The target is a probable branched-chain-amino-acid aminotransferase from a Rhodospirillaceae bacterium: MSTARYSMLSQVDDWSSGAAWVDGKFVPAGLAAVSVFDWGFTRSDVTYDVVHVWRGQFFRLADHISRFRRSVAGLRMELRLSDIELSEILHGCVRRSGLRDAYVAMILTRGEPNPKWPKRLPSAFKGSNKLVC

The starting binder is a nanobody: QVQLVESGGGLVQPGGSLRLSCAASGSTSDIFTMGWYRQAPGEQRESVASMFADGDTMYADSVKGRFTISRDNAKNTVALQMNSLKPEDTAVYYCHATADGPDSFKRYWGQGTQVTVSS

The predicted pose of the binder on its target:
């Protein structure tokens, strides 16, 4: 049974099929994007973890965050958010979507290289890792 | 528009306990997280514990098993029970609340209360 939905009075946004956090902001899922030059796309230099939401509650969120951080460390990437801040983002996505049954992904990519990327040696990355949720 | 009122800080010996409390008032309908951050001298403010509207809790690794966040039956009130306190827990503890903004968050902060753990 789908959750009854309020209508966001923003006439251009449809949050009902999901929400994402990209580049420090919440956006409707249909508008979420990463650059095709992001190494998560071009080199599969990415990790993620997915957590289930059932009846409006996350299932084992802390365990999933811990596993996500282990994966991030294994790729030698840096997530500069606390577990609490990450949890706030994930809850924010669920709250804005209005969904009570969902899967929510935490995704960290290597990111798009420095402005000089097309000319940089492929073996070196300089830039910031990118969180997408 | 949201006010956070804190209580409970003080001086204790190592191994001791303190209980902090924080109540939110004002335009509280959009608050979905309440909890605690702390800041020791010369360090960056760090998250300690949070209670989400759905009952989820999150803790910093350094306090797991020793600190417990709970929601009081009073509306929009959270408490932090701090047990087995260590000198490294000495800091100013800030109540915080997080609400939705247009495309990100709004955060509200209390004035802070000093917790000192010293023999």
């Amino acid at each position: 049974m789908s959750t009854a939905r309020y209508s966001m009075l923003s006439q251009v946004d449809d949050w009902s099929s999901g929400a994402a956090w990209v580049d420090g902001k919440f956006v409707p899922a249909g508008l979420a994007a990463v650059s095709v030059f992001d190494w998560g796309f071009t080199r599969s230099d990415v990790t993620y973890d997915v957590v289930h939401v059932w009846r409006g509650q996350f299932f084992r969120l802390a365990d999933h965050i811990s596993r996500f951080r282990r994966s991030v460390a294994g790729l030698r990437m840096e997530l500069r958010l606390s577990d609490i801040e990450l949890s706030e983002i994930l809850h924010g996505c669920v709250r804005r979507s209005g969904l009570r049954d969902a899967y929510v992904a935490m995704i960290l990519t290597r990111g798009e290289p420095n402005p000089k990327w097309p000319k940089r040696l492929p073996s070196a990355f300089k830039g910031s890792n990118k969180l997408v949720c | 528009q949201v006010q956070l009122v804190e209580s409970g800080g003080g001086l204790v010996q190592p191994g001791g306990s303190l209980r902090l409390s924080c109540a939110a008032s004002g335009s509280t309908s959009d608050i979905f997280t309440m909890g605690w951050y702390r800041q020791a001298p010369g360090e960056q403010r760090e998250s300690v514990a949070s209670m989400f509207a759905d009952g989820d809790t999150m803790y910093a690794d350094s306090v797991k098993g020793r600190f417990t966040i709970s929601r009081d039956n009073a509306k929009n009130t959270v408490a932090l029970q701090m047990n087995s306190l260590k000198p490294e827990d000495t800091a100013v503890y800030y109540c915080h609340a997080t609400a939705d903004g247009p495309d990100s968050f709004k955060r509200y902060w209390g004035q802070g209360t000093q917790v000192t753990v010293s023999s």

The site is largely helical and includes the target's Ile84, Glu88, His91, Arg95 and Arg96, with Lys25 and Phe26 on a strand and Gly56 and Gln57 in a loop. Numbering runs sequentially along each chain, not by an antibody scheme. All structures and outcomes here are computed predictions, unverified by experiment. Each mutant is made from, and compared with, the best binder so far, the incumbent.

Does Asp54 to Asn help or hurt binding? Neither, the prediction says. In CDR2, Asp54 hydrogen-bonds to the target's His91 and, through backbone, to Gln57. The neutral Asn only grazes them, so those bonds seem dispensable in this setting.

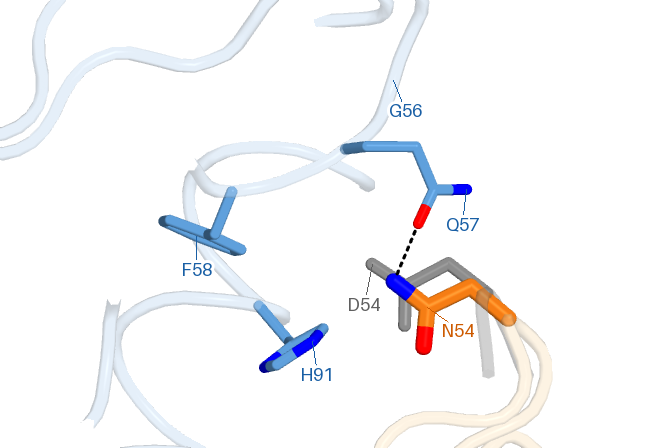
Asp54 to Asn beside the target's Gly56, Gln57 and His91, with the old side chain gray, the new one orange and target residues blue. The close-ups each come from a single predicted structure, whose polar contacts are dashed; the text goes by what most predictions agree on, which may be fewer bonds.

With Asp30 to Asn, Ser104 to Leu and Arg107 to Gln, would the complex be more or less stable? Much less stable, as modelled. In the incumbent, CDR1's Asp30 brushes the target's Arg95, while in CDR3 Ser104 makes a backbone hydrogen bond to Arg96 and Arg107 a salt bridge with Glu88. The mutant finds no reliable placement, so we cannot tell which mutation is responsible.

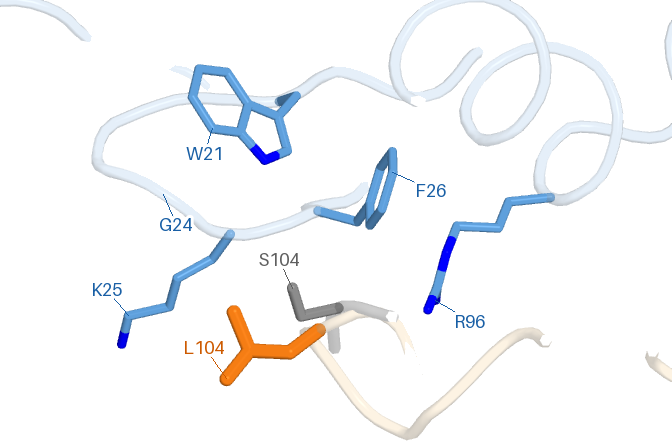
Ser104 to Leu near the target's Lys25, Phe26 and Arg96.

Do Phe32 to Met, Asp54 to Gly and Gly101 to Tyr strengthen, weaken or preserve binding? They preserve it, by this estimate. In CDR1, Met32 keeps Phe's packing against the target's Glu88 and Arg95 and adds His91. Gly54 gives up Asp's hydrogen bonds, while Tyr101 in CDR3 retains the backbone bond to the target's Arg96. Gains and losses may be cancelling.

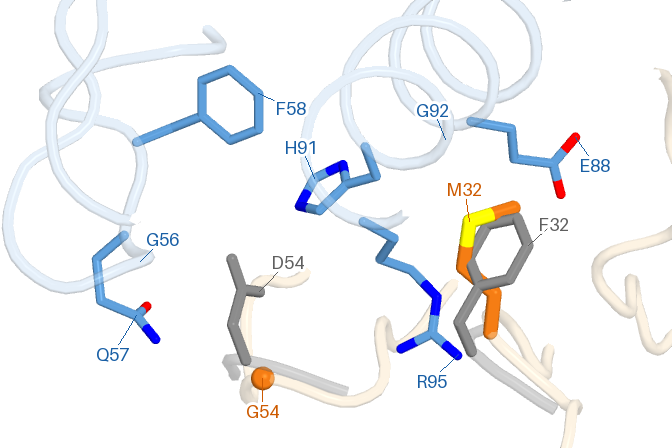
Phe32 to Met and Asp54 to Gly, with the target's Gln57, Glu88, His91 and Arg95.

After Asp103 to Thr, does binding go down? No, it is predicted to stay level. This CDR3 residue loses its salt bridge with the target's Lys25, but still rests against it and keeps a backbone-to-backbone hydrogen bond with Phe26. The charge apparently adds little, as is common for exposed salt bridges.

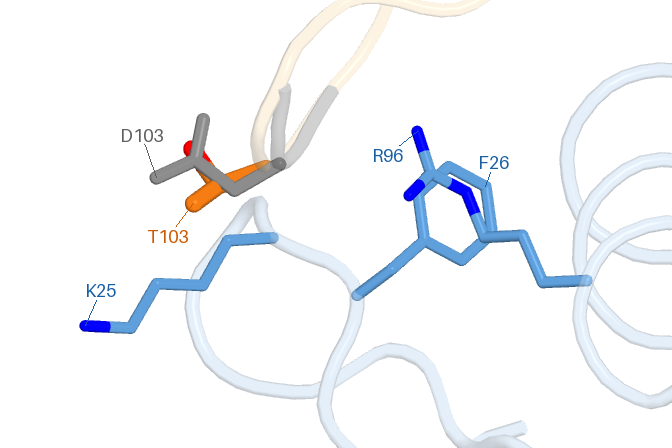
Asp103 to Thr beside the target's Lys25 and Phe26.

Is Ala53 to Ser better, worse or the same for binding? About the same, in the model. Neither side chain at this CDR2 position makes lasting contact with the target, so the added hydroxyl has no partner there.

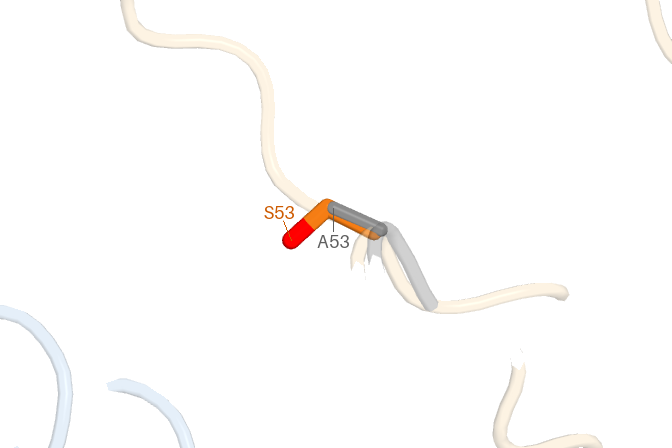
Ala53 to Ser, with no target residue close enough to draw.

What do Phe32 to Leu, Asp103 to Leu and Arg107 to Phe do to affinity? They lower predicted affinity sharply. The original residues engage the target's Glu88, Arg95, Lys25 and Phe26. With both charges replaced by greasy side chains and the ring at 32 gone, no dependable binding geometry emerges, and the blame cannot be divided.

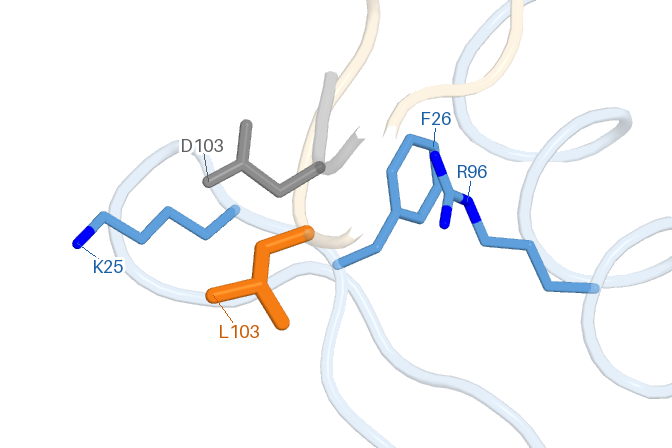
Asp103 to Leu near the target's Lys25, Phe26 and Arg96.

Does Phe32 to Leu alone help or hurt? It hurts predicted binding. Leu keeps the target's Glu88 and picks up His91 but loses Arg95, and new hydrogen bonds from the binder's Ser29 and Thr33 do not compensate. Phe and Met both pack against Arg95, which suggests that reach matters here.

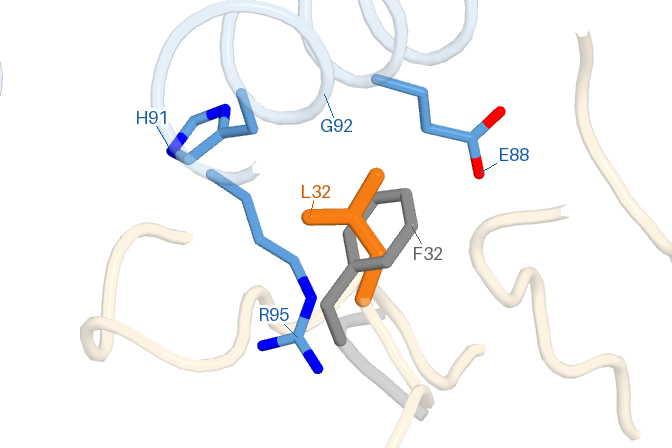
Phe32 to Leu among the target's Glu88, His91 and Arg95.

Would Asp100 to Thr make the complex more or less stable? It comes out about equally stable in the prediction. This CDR3 position trades a salt bridge with the target's Arg95 for packing against Arg95 and Arg96, and the binder's Ser29 and Phe32 gain contacts. These may offset the lost charge.

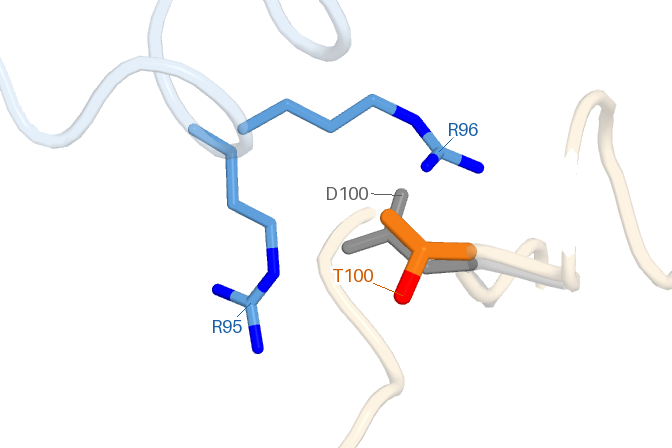
Asp100 to Thr beside the target's Arg95 and Arg96.

Do Asp54 to Asn, Asp56 to Tyr and Asp103 to Thr together strengthen, weaken or preserve binding? They strengthen it, by this estimate, and the mutant becomes the incumbent. In CDR2, Asp56 touched and hydrogen-bonded to the target's His91; Tyr56 lies against both His91 and Leu61, a setting that suits an aromatic ring. Asn54 now hydrogen-bonds to the target's Gly56, Gln57 and His91, and Thr103 keeps its backbone bond to Phe26.

Asn54 and Thr103 were each neutral alone, which makes Tyr56 a tempting explanation. But it is never tried alone, and Asn54 sits differently here, so the credit belongs to the combination.

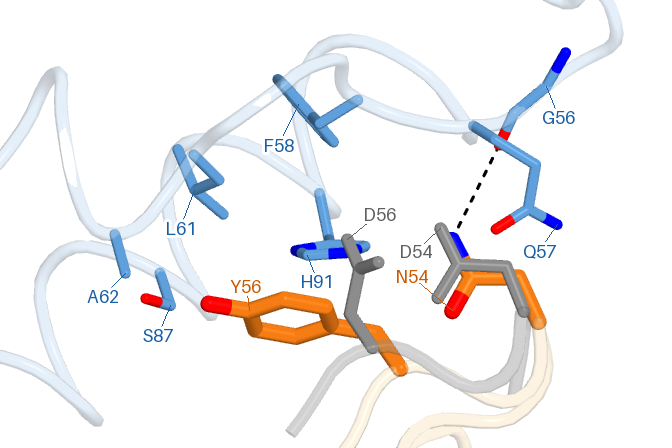
Asp54 to Asn and Asp56 to Tyr, with the target's Gly56, Gln57, Leu61 and His91.

After Gly101 to Leu, does binding go down? No, it is predicted to go up, and this mutant takes over as incumbent. Leu keeps Gly's backbone bond to the target's Arg96 without adding contacts of its own. The binder's Thr33 gains a hydrogen bond to Glu88, while Thr103 and Phe105 lose packing on the target's Lys25 and Trp21. These changes do not clearly explain the gain, though replacing a flexible glycine may steady CDR3.

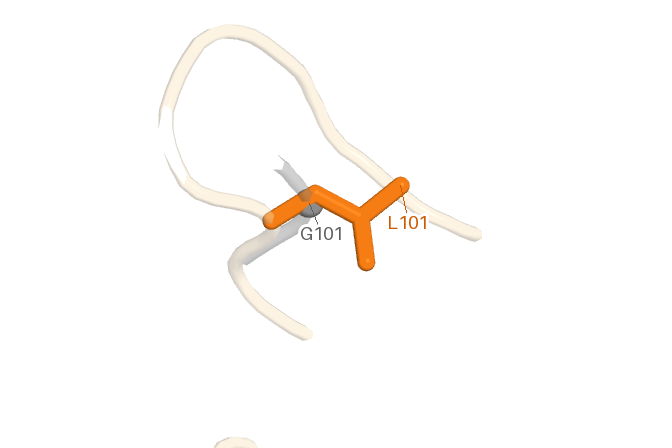
Gly101 to Leu, with no target residue near enough to draw.

Is Pro102 to Phe better, worse or the same? Worse, according to the model. Phe keeps Pro's backbone bond to the target's Arg96 and adds packing on Trp15 and Arg96. However, the binder's Leu101 and Ser104 lose their backbone bonds to Arg96, and Thr103 loses its bond to the target's Phe26. Proline's rigid ring probably helps hold CDR3 in shape for them.

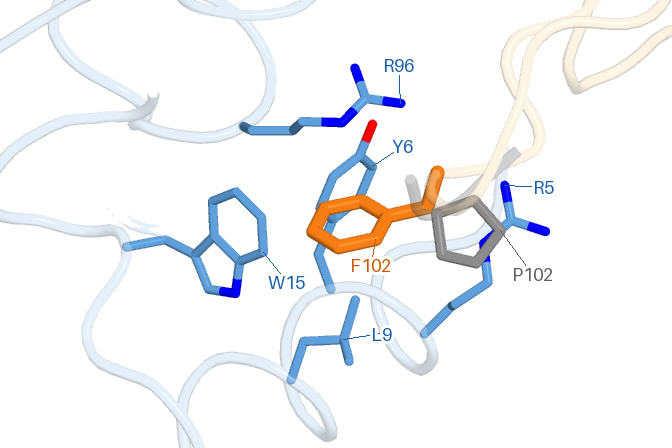
Pro102 to Phe near the target's Trp15 and Arg96.

What do Phe52 to Ser, Asp100 to Glu and Arg107 to Leu do to affinity? They are predicted to lower it greatly. CDR2's Phe52 covers the target's Ile84, Ser87, Glu88 and His91, whereas little Ser only skims His91. Glu100 retains Asp's salt bridges with Arg95 and Arg96, but Leu107 exchanges the Glu88 salt bridge for packing on the target's Glu85. Losing the central ring looks costly, though no mutant isolates it.

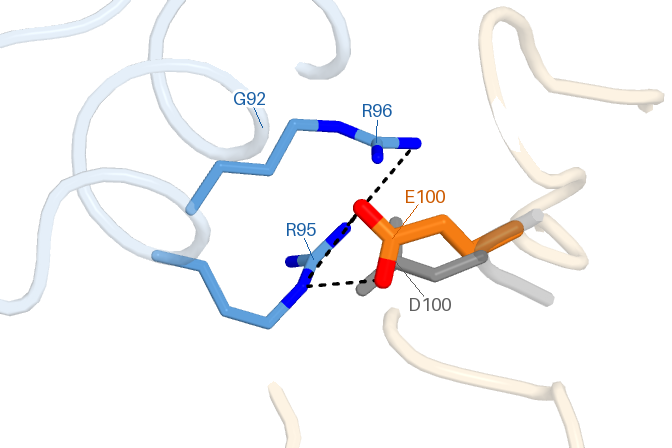
Asp100 to Glu beside the target's Arg95 and Arg96.

Do Phe32 to Ile, Asn54 to Gly and Pro102 to Thr help or hurt? They hurt badly in the prediction. Ile32 keeps the target's Glu88 but, like Leu, misses Arg95. Gly54 abandons the hydrogen bonds to the target's Gly56, Gln57 and His91. Thr102 still bonds to Arg96 through backbone, but the binder's Ser104 lets go, as it did with Phe102. Any of these could contribute.

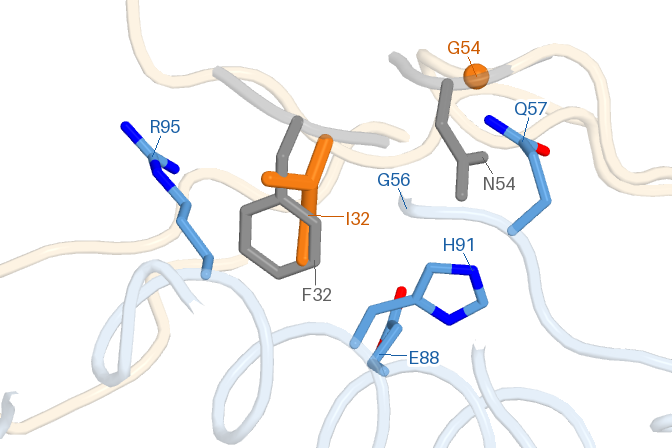
Asn54 to Gly and Phe32 to Ile, with the target's Gln57, Glu88, His91 and Arg95.

With Phe105 to Asp, would the complex be more or less stable? Far less stable, as computed. This CDR3 ring nestles against the target's Phe26, Glu88 and Ile89. Asp still touches Phe26 and gains a salt bridge with Arg96, but loses the rest. A small charged group is likely a poor fit for this hydrophobic patch, especially near the negative Glu88.

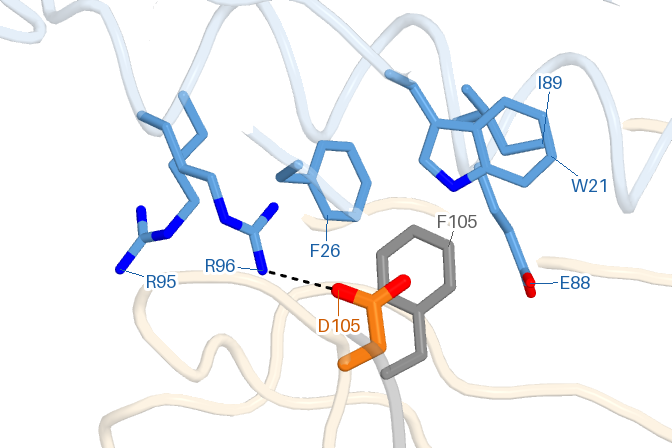
Phe105 to Asp among the target's Phe26, Glu88, Ile89 and Arg96.

Does Arg107 to Ser strengthen, weaken or preserve binding? It weakens it, by this estimate. The salt bridge with the target's Glu88 disappears, short Ser makes no persistent contact, and the binder's Thr33 also loses its hydrogen bond to Glu88.

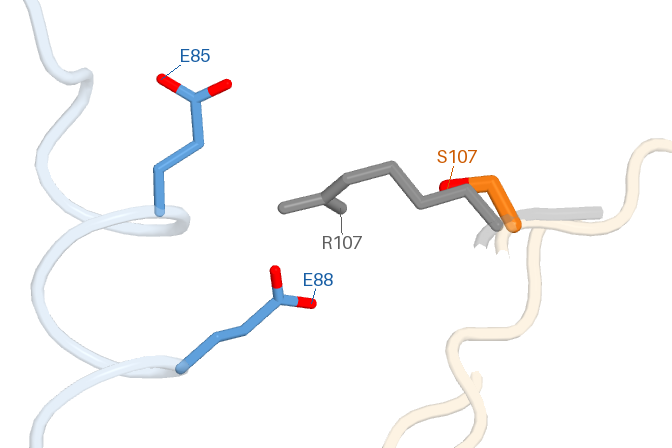
Arg107 to Ser near the target's Glu85 and Glu88.

After Arg107 to Tyr, does binding go down? No, it stays about level in the model, and the incumbent remains. Tyr also loses the salt bridge and only grazes the target's Glu88, so charge alone cannot explain the result with Ser. A large side chain may help support the neighboring contacts: Thr33 keeps its bond to Glu88 this time.

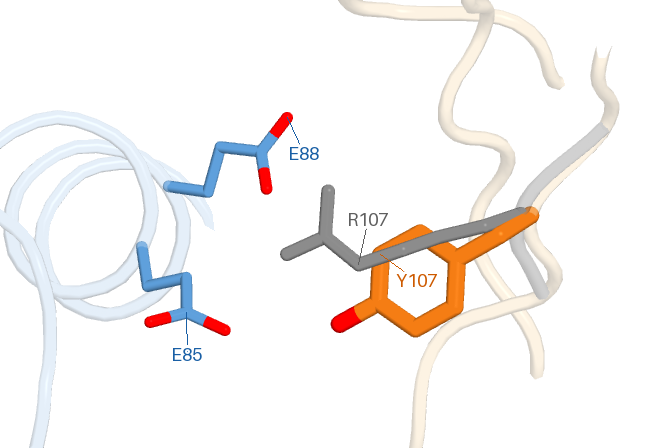
Arg107 to Tyr near the target's Glu85 and Glu88.

The best design overall carries Asp54 to Asn, Asp56 to Tyr, Gly101 to Leu and Asp103 to Thr. It is predicted to bind far better than the starting nanobody, with a confidently modelled interface.

Its sequence is: QVQLVESGGGLVQPGGSLRLSCAASGSTSDIFTMGWYRQAPGEQRESVASMFANGYTMYADSVKGRFTISRDNAKNTVALQMNSLKPEDTAVYYCHATADLPTSFKRYWGQGTQVTVSS

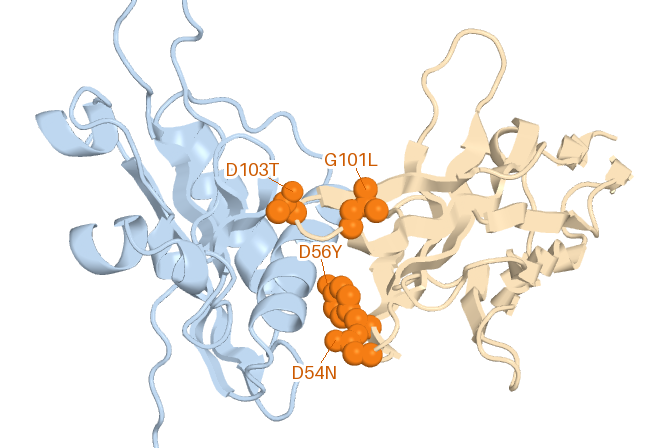
The whole final complex, with the target pale blue, the binder pale orange and the side chains that differ from the start as orange spheres.

So what does this target want? The predictions favor large nonpolar side chains against its helical surface: the binder's Phe105 on the target's Phe26 and Ile89, a residue at 32 that reaches Arg95 as Phe does, and probably Phe52 across Ile84 to His91. Beside the target's His91, Leu61 and Gln57, they favor Tyr56 and Asn54, introduced together with Thr103.

In CDR3, they favor Leu101 and Pro102, with the backbone bonded to the target's Arg96 and Phe26. Individual salt bridges look negotiable: Thr is tolerated at binder positions 100 and 103, and 107 accepts Tyr as well as Arg. The changes to avoid are Ser at 107, Leu at 32, Asp at 105, and extra bulk at 102 that comes at the expense of the loop's backbone bonds.